Biochemist: The target is TtuA, an HTH-type transcriptional regulator from the Agrobacterium tumefaciens complex. Its site spans helices and neighboring loops, and the binder is an antibody Fv.

Target sequence: MEMDAFTLDQFRIFIAVVEAGSFSAAARRLNRAKSAVTYAVQKLEDQVGTNLFDRSAYRPTLSEAGHILLPKAQRVLDDVARSAKLLGIEPGSFAILRPLDGHAP

Starting Fv: VH: EVQLVQSGAEVKKPGESLRISCKGSGYTFTSYEIEWVRQMPGKGLEWMGDIDPGDSFTTYSPSFQGHVTISADKSISTAYLQWSSLKASDTAMYYCARGGNMTITGFEYWGQGTLVTVSS VL: DIVMTQTPLSLPVTPGEPASISCKSSQSLQEDDDNPGDLTWYLQKPGQSPQLLIYWASKRASGVPDRFSGSGSGTDFTLKISRVEAEDVGVYYCQNLFDPPYTFGQGTKLEIK

Folding the sequences together gives this model.
Amino acid sequence: MEMDAFTLDQFRIFIAVVEAGSFSAAARRLNRAKSAVTYAVQKLEDQVGTNLFDRSAYRPTLSEAGHILLPKAQRVLDDVARSAKLLGIEPGSFAILRPLDGHAP
Amino acid sequence: EVQLVQSGAEVKKPGESLRISCKGSGYTFTSYEIEWVRQMPGKGLEWMGDIDPGDSFTTYSPSFQGHVTISADKSISTAYLQWSSLKASDTAMYYCARGGNMTITGFEYWGQGTLVTVSS
Amino acid sequence: DIVMTQTPLSLPVTPGEPASISCKSSQSLQEDDDNPGDLTWYLQKPGQSPQLLIYWASKRASGVPDRFSGSGSGTDFTLKISRVEAEDVGVYYCQNLFDPPYTFGQGTKLEIK
């Protein structure tokens, strides 16, 4: 696993899937192609070396690794937003930091 | 084993209503979209639209928007394709297919097809 | 709408010879150069439902013989059959799975000459 292969976009997408409860719903909230959402999660799982979702159930649920990553991914995105604010940059000017419900300012 | 079983062939007259069904089994129905594909006689495949059975969100091809209704009843793992008023040009084979997932994006599983014939 | 254009539309082939089918999209099927194109290939044998051959432009579906291969990115994609067999007869379709509507190409009818 190579830590510099992770992207903020992958973390945002991962969190969106958790919050939306499906890949299709996440894609709609992000205004992204469903395939882009699916691919980003697959890339993230490949880089972690394990599945982040357990897909055997009624709907995807977090695996053990997913439960570990979720709060850390959120913290990374929060730290980016805090850094942008300290620099006088509106976090919403970065697509990765926009609210998940798709509302643009 | 994953299966999509469609309702039987239909012979109808123009102006009649019709609902055809696609029942999924062998997998978690609400974890995958159901896709509908039309094939007119001697012609290619046309994507009509899909439904996410988990929240009933539907997407239609512009060519079919307003002409058909896609729905699902997740309690019986069944998706539907429905016309309120059939036209002769609706004569075609209609397939349902299971949409892709994180691992395989293509439509890996297809129903056997439902032949709809609309003639006066 | 993303338009998918297949060439050729008819492909007569001698058994044992290679075959190649082109599929071009009117728009890119990927967000950036690091993503594979979300281009899918199907075979519809006579009288049957379509069957998945290739997804993500180059990944073979389960049970698909390794004589089938897919390649390409962006807007240009190719399906190759290294040695055509009699059981390969049917109509081949490419499909955009990147952005709805999930349009198909017109189909390429492969037949033994």

Structural biologist: All structures and binding effects here are computed: plausible, but unmeasured. H: and L: mark the antibody's heavy and light chains, each numbered sequentially, and unprefixed residues are the target's. Each mutant is made from and compared with the reference, the best design so far.

Biochemist: What does H:F57Y do? The CDR-H2 phenylalanine lies against R28.

Structural biologist: Predicted binding is unchanged. Tyrosine keeps that contact, so the ring probably matters more than the added hydroxyl.

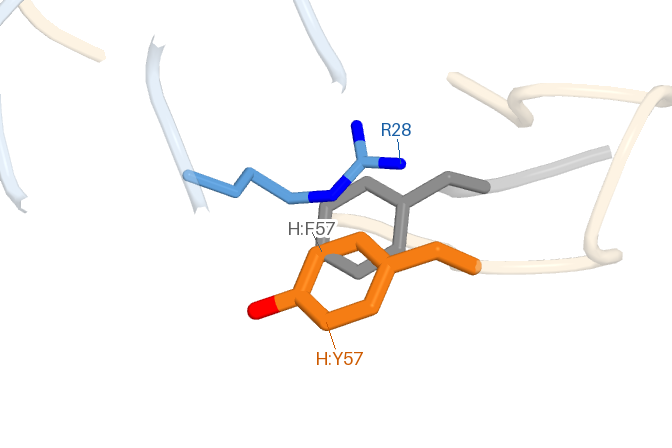
H:F57Y beside R28, with the old side chain gray, the new one orange and target residues blue. The close-ups each come from a single predicted structure, whose polar contacts are dashed; only those that persist from model to model count as bonds in the text.

Biochemist: And H:T28R+H:T30Q+L:D38R? Both CDR-H1 threonines touch Y58, H:T30 hydrogen-bonds to its backbone, and L:D38 in CDR-L1 hydrogen-bonds to S35.

Structural biologist: Predicted binding is weaker, and the complex cannot be modelled reliably. Added arginines may suit this basic site poorly, but no single edit can be blamed.

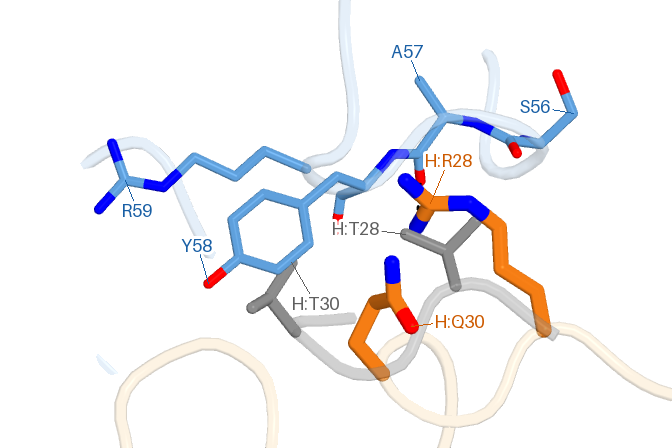
H:T28R and H:T30Q near S56, A57, Y58 and R59.

Biochemist: What about H:M102P? This CDR-H3 methionine contacts F23, T38, V41 and R55.

Structural biologist: The calculation shows no preference. Proline loses R55 but keeps the rest, while H:D52 gains a hydrogen bond to S22, which may compensate.

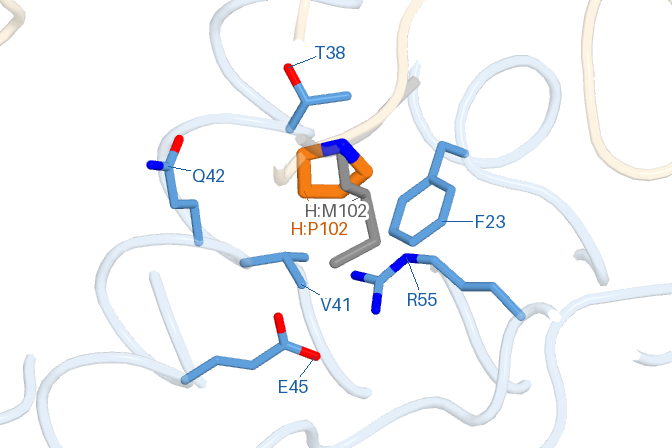
H:M102P near F23, T38, V41 and R55.

Biochemist: Take H:E33D+H:F57Y+L:N35Q. H:E33 hydrogen-bonds to S24 and pairs with K34, H:F57 meets R28, and L:N35 rests against Y39.

Structural biologist: Predicted affinity stays level. All those contacts survive, apparently because each replacement keeps similar chemistry, so the starting design remains the reference.

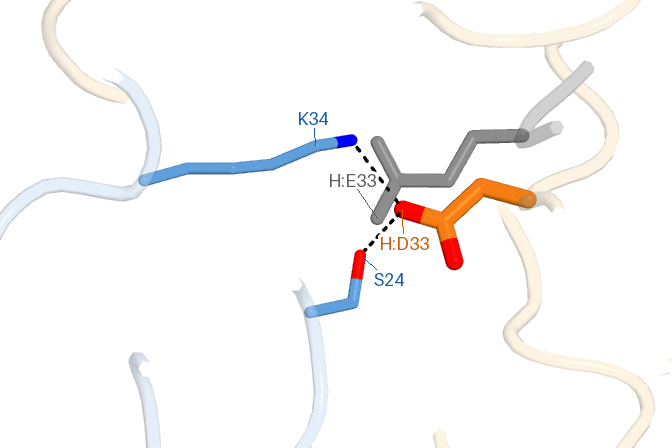
H:E33D with S24 and K34.

Biochemist: How does H:F57Y+H:G99D fare? H:F57 touches R28, while the CDR-H3 glycine has no stable partner.

Structural biologist: Predicted binding is improved, making this the reference. H:D99 forms a salt bridge with K34, H:Y57 stays against R28, and L:W56 trades S35 for Q42. Since H:F57Y alone is neutral, the new charge pair is the likely cause.

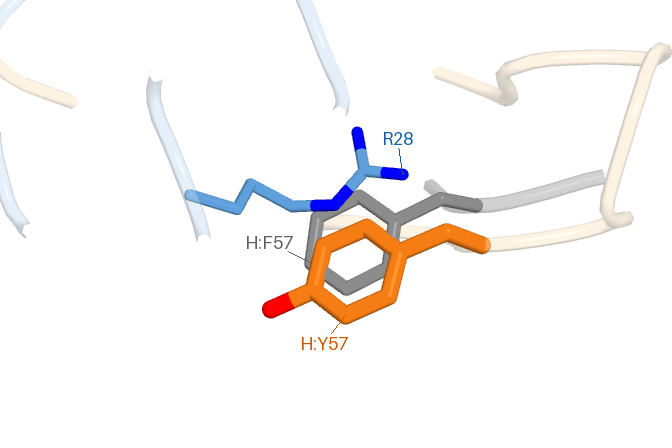
H:F57Y next to R28.

Biochemist: And L:N35Q by itself, where asparagine leans on Y39?

Structural biologist: Predicted binding is much the same. Glutamine still meets Y39, L:D34 gains a salt bridge with K43, and L:W56 returns from Q42 to S35. Either amide seems adequate.

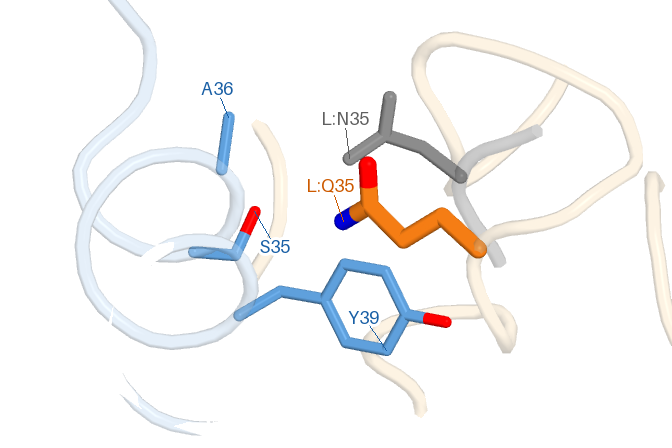
L:N35Q near S35, A36 and Y39.

Biochemist: What of H:T28V+H:D50G? The threonine contacts Y58, and the CDR-H2 aspartate only grazes K34.

Structural biologist: The pair is expected to leave affinity unchanged. Valine touches Y58 and R59, glycine has no lasting contact, and H:T105 reaches T38. Neither the threonine hydroxyl nor that marginal acid appears essential.

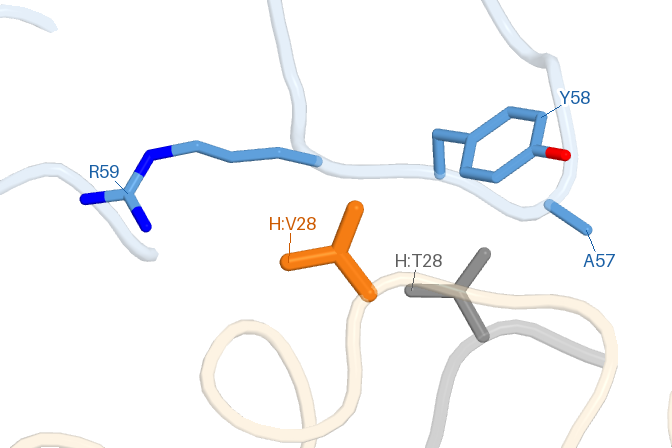
H:T28V beside A57, Y58 and R59.

Biochemist: Consider H:S31L+H:T103N+L:F98L. In this reference, H:S31 brushes A57, Y58 and R59, H:T103 brushes Q42, and L:F98 in CDR-L3 sits against A33.

Structural biologist: That mutant is disfavored by the calculation. No trustworthy pose emerges, so contacts cannot tell us which edit is responsible.

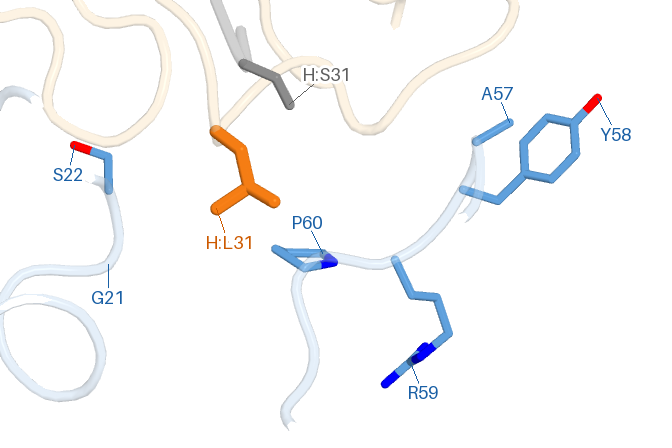
H:S31L near S22, A57, Y58 and R59.

Biochemist: What happens with H:T28N+H:D52Y+H:T103D? H:T28 touches Y58, H:D52 forms a salt bridge with R28, and H:T103 just reaches Q42.

Structural biologist: Predicted affinity hardly moves, so the reference stands. H:N28 contacts Y58 and R59, and H:Y52 hydrogen-bonds to S22 but cannot pair with R28. H:D103 hydrogen-bonds to Q42 and pairs with R55. One salt bridge gained may offset another lost.

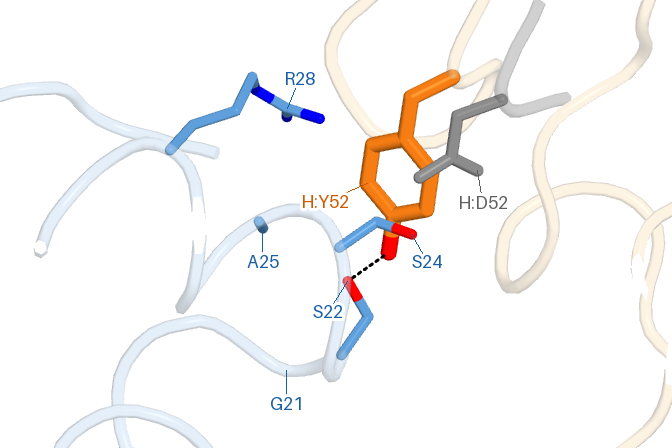
H:D52Y near S22, S24 and R28.

Biochemist: And H:Y27E+H:M102W+H:F107Y? Neither aromatic has a steady partner. The methionine contacts F23, V41 and R55, and its backbone hydrogen-bonds to Q42.

Structural biologist: Predicted affinity increases, and all three edits enter the reference. H:W102 lies against F23, F53 and R55, whereas H:E27 only skims Y58 and H:Y107 still lacks a partner. A broad indole should suit aromatic and arginine neighbors, making tryptophan the likeliest contributor, though this mutant does not isolate it.

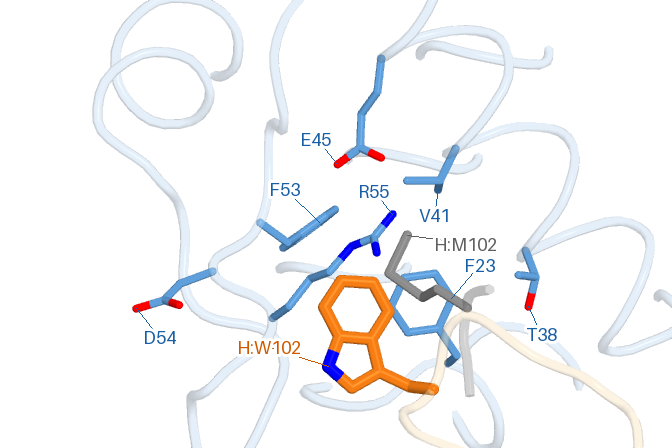
H:M102W among F23, F53 and R55.

Biochemist: What about H:S31G? The serine now hydrogen-bonds to the Y58 backbone.

Structural biologist: Predicted binding is unchanged. Glycine gives up that bond and only grazes R59, while H:D52 replaces H:E33 in bonding to S24. The serine's bond seems dispensable in this setting.

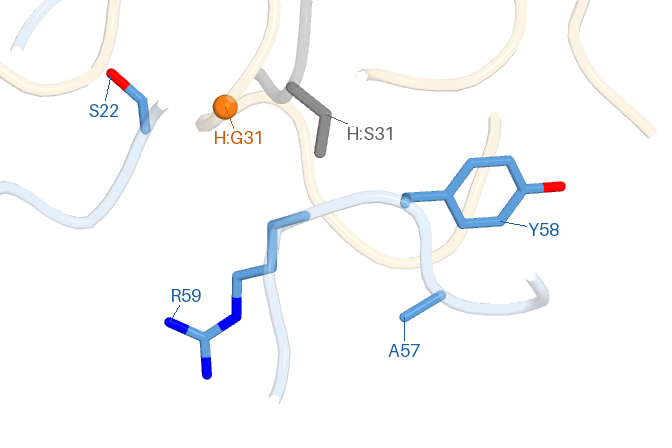
H:S31G near A57, Y58 and R59.

Biochemist: And H:T103D alone? The threonine makes glancing contact with T38, Q42 and R55.

Structural biologist: Predicted binding is far stronger, and this becomes the reference. Aspartate forms a salt bridge with R55, contacts F23 and hydrogen-bonds to T38 through its backbone. The backbones of H:W102 and H:I104 also bond to K34, although a few contacts elsewhere lapse. The charge pair probably helps seat the whole loop. Its earlier neutral showing may reflect the accompanying edits or the absence of tryptophan.

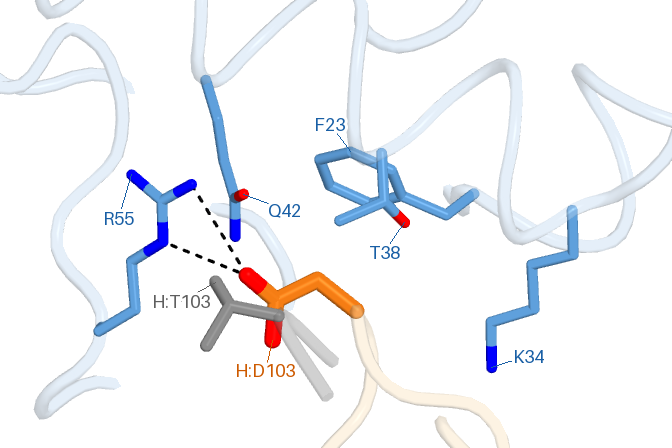
H:T103D with F23, K34, T38 and R55.

Biochemist: How about H:S31G+H:T105I+L:F98L? H:S31 bonds to the Y58 backbone and touches R59, H:T105 in CDR-H3 meets K34, and L:F98 meets A33.

Structural biologist: These edits are expected to reduce affinity sharply. Isoleucine spreads over K34, S35 and T38, but H:W102 and H:D103 lose their backbone bonds to K34 and T38. Glycine loses Y58, and leucine scarcely reaches A33. Extra bulk may displace CDR-H3, or the missing ring may matter; the effects are not separated.

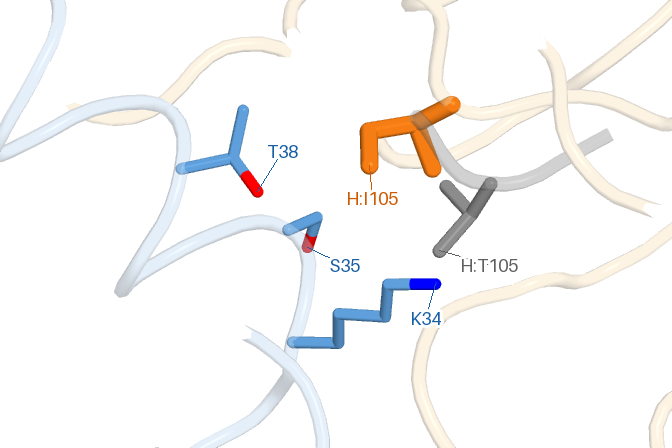
H:T105I against K34, S35 and T38.

Biochemist: Take H:S31E+H:N101E+H:W102S. H:S31 engages Y58 and R59, and H:N101 brushes K34 and R55. H:W102 now contacts F23, F53, D54, R55, R59 and P60, with hydrogen bonds to K34 and A57.

Structural biologist: Predicted affinity decreases greatly. Serine retains only F23 and a hydrogen bond to R55, and H:D103 loses its salt bridge. H:E31 touches Y58 and R59, and H:E101 grazes R55, but neither forms a charge pair. Losing the indole is my main suspect.

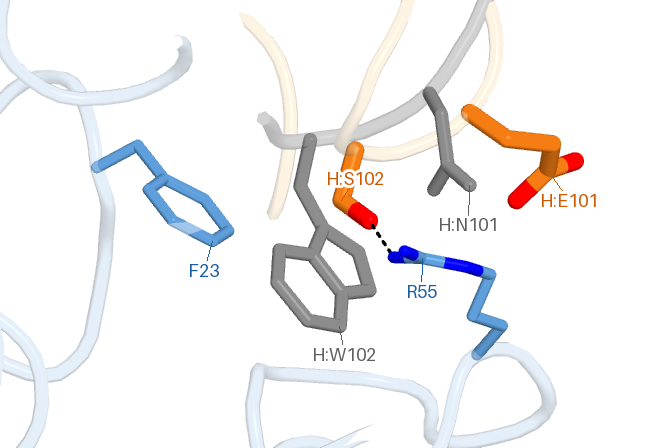
H:W102S and H:N101E near F23 and R55, with the old binder overlaid on the new pose.

Biochemist: And H:S31R+H:D99A? The serine meets Y58 and R59, and the aspartate pairs with K34.

Structural biologist: The calculation strongly disfavors it. Arginine contacts R59 and P60 without the Y58 bond, and alanine leaves K34. H:W102 also loses its bond to K34, and H:E33 its salt bridge with R28. Both the missing acid and a positive charge beside R59 could contribute.

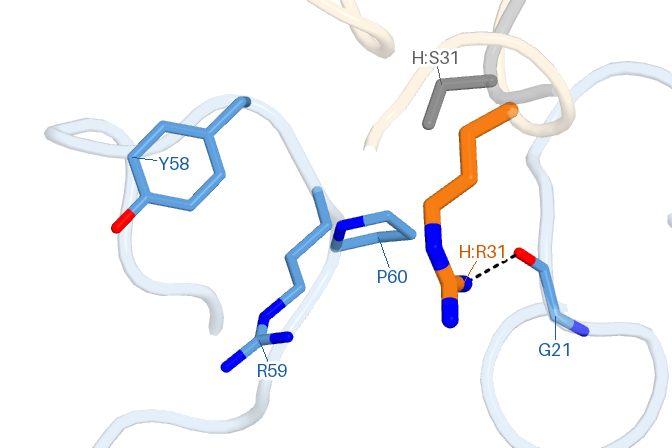
H:S31R near Y58, R59 and P60.

Biochemist: What about H:D99S+L:D38H? These aspartates pair with K34 and hydrogen-bond to S35, respectively.

Structural biologist: Predicted binding is greatly reduced. Histidine keeps the S35 bond and adds A36, but serine does not hold K34, and the CDR-H3 backbone loses bonds to K34 and T38. Together with the alanine mutant, this suggests H:D99 anchors the loop, though histidine may share the blame.

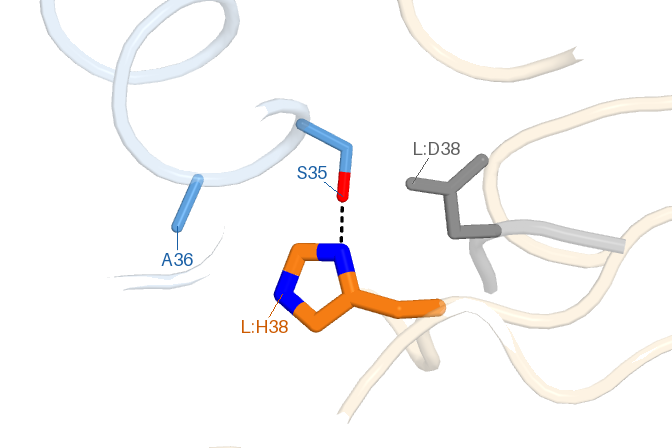
L:D38H beside S35 and A36.

Biochemist: And H:W102P, at the tryptophan spanning F23, F53 and the loop from D54 to P60?

Structural biologist: Predicted binding is much weaker. Proline reaches only F23 and R55, and H:D103 and H:I104 lose their backbone bonds. Proline matches methionine earlier, so the loss probably reflects what tryptophan adds: a broad surface that also helps position its neighbors.

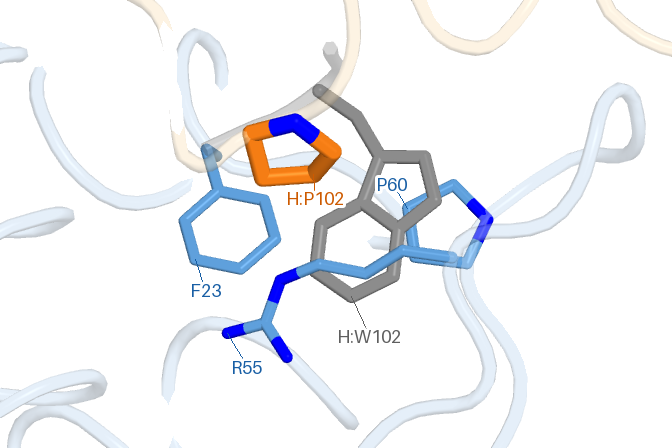
H:W102P near F23, R55 and P60, with the old binder overlaid on the new pose.

Biochemist: What does L:F98R do, where the ring rests on A33?

Structural biologist: Predicted affinity decreases steeply. Arginine hardly reaches A33, and other contacts hold. It likely sacrifices nonpolar packing while bringing positive charge toward a basic stretch. Both mutants with leucine here also fare worse, consistent with a preference for the ring.

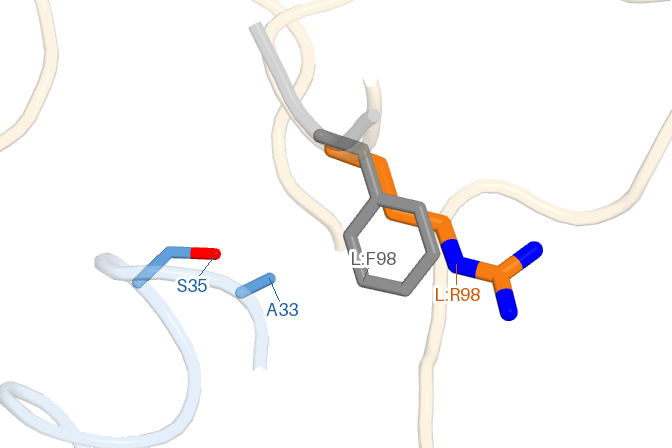
L:F98R near A33 and S35.

Biochemist: Which design comes out best overall?

Structural biologist: The one carrying H:Y27E+H:F57Y+H:G99D+H:M102W+H:T103D+H:F107Y. Its predicted binding is far stronger than the starting design's, and its interface is modelled with confidence.

Final Fv: VH: EVQLVQSGAEVKKPGESLRISCKGSGETFTSYEIEWVRQMPGKGLEWMGDIDPGDSYTTYSPSFQGHVTISADKSISTAYLQWSSLKASDTAMYYCARDGNWDITGYEYWGQGTLVTVSS VL: DIVMTQTPLSLPVTPGEPASISCKSSQSLQEDDDNPGDLTWYLQKPGQSPQLLIYWASKRASGVPDRFSGSGSGTDFTLKISRVEAEDVGVYYCQNLFDPPYTFGQGTKLEIK

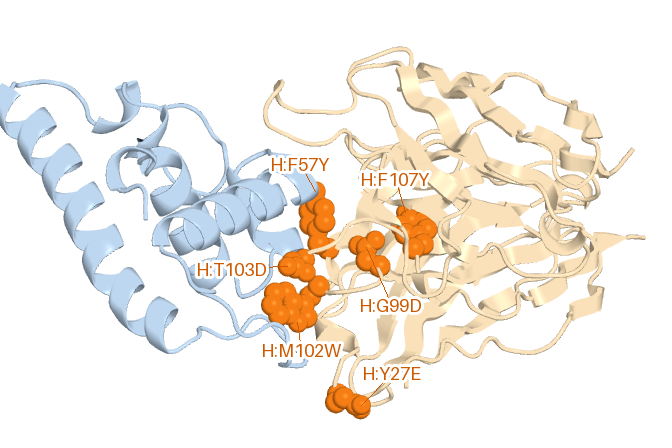
The final complex, with the target pale blue, the binder pale orange and side chains that differ from the start as orange spheres.

Biochemist: So what does this target want from a binder?

Structural biologist: The predictions favor a CDR-H3 with well-placed acids around a large aromatic: H:D99 for K34, H:D103 for R55, and H:W102 against F23, F53 and the adjoining loop. Around that core, H:E33, H:D52 and H:D55 pair with R28, beside either phenylalanine or tyrosine at H:57. In the light chain, L:F98 covers A33, L:E31 pairs with R32, L:D38 bonds to S35, and L:D34 through L:P36 meet Y39. H:28 tolerates valine or asparagine, and L:35 either amide.

The predictions argue against shrinking H:W102, removing the acid at H:99 or replacing the L:F98 ring. Every mutant that adds arginine is disfavored, though only L:F98R isolates the effect, and extra bulk at H:105 is suspect. Negative charge alone is not enough: acids appear to help where they can reach a basic partner while CDR-H3 stays seated.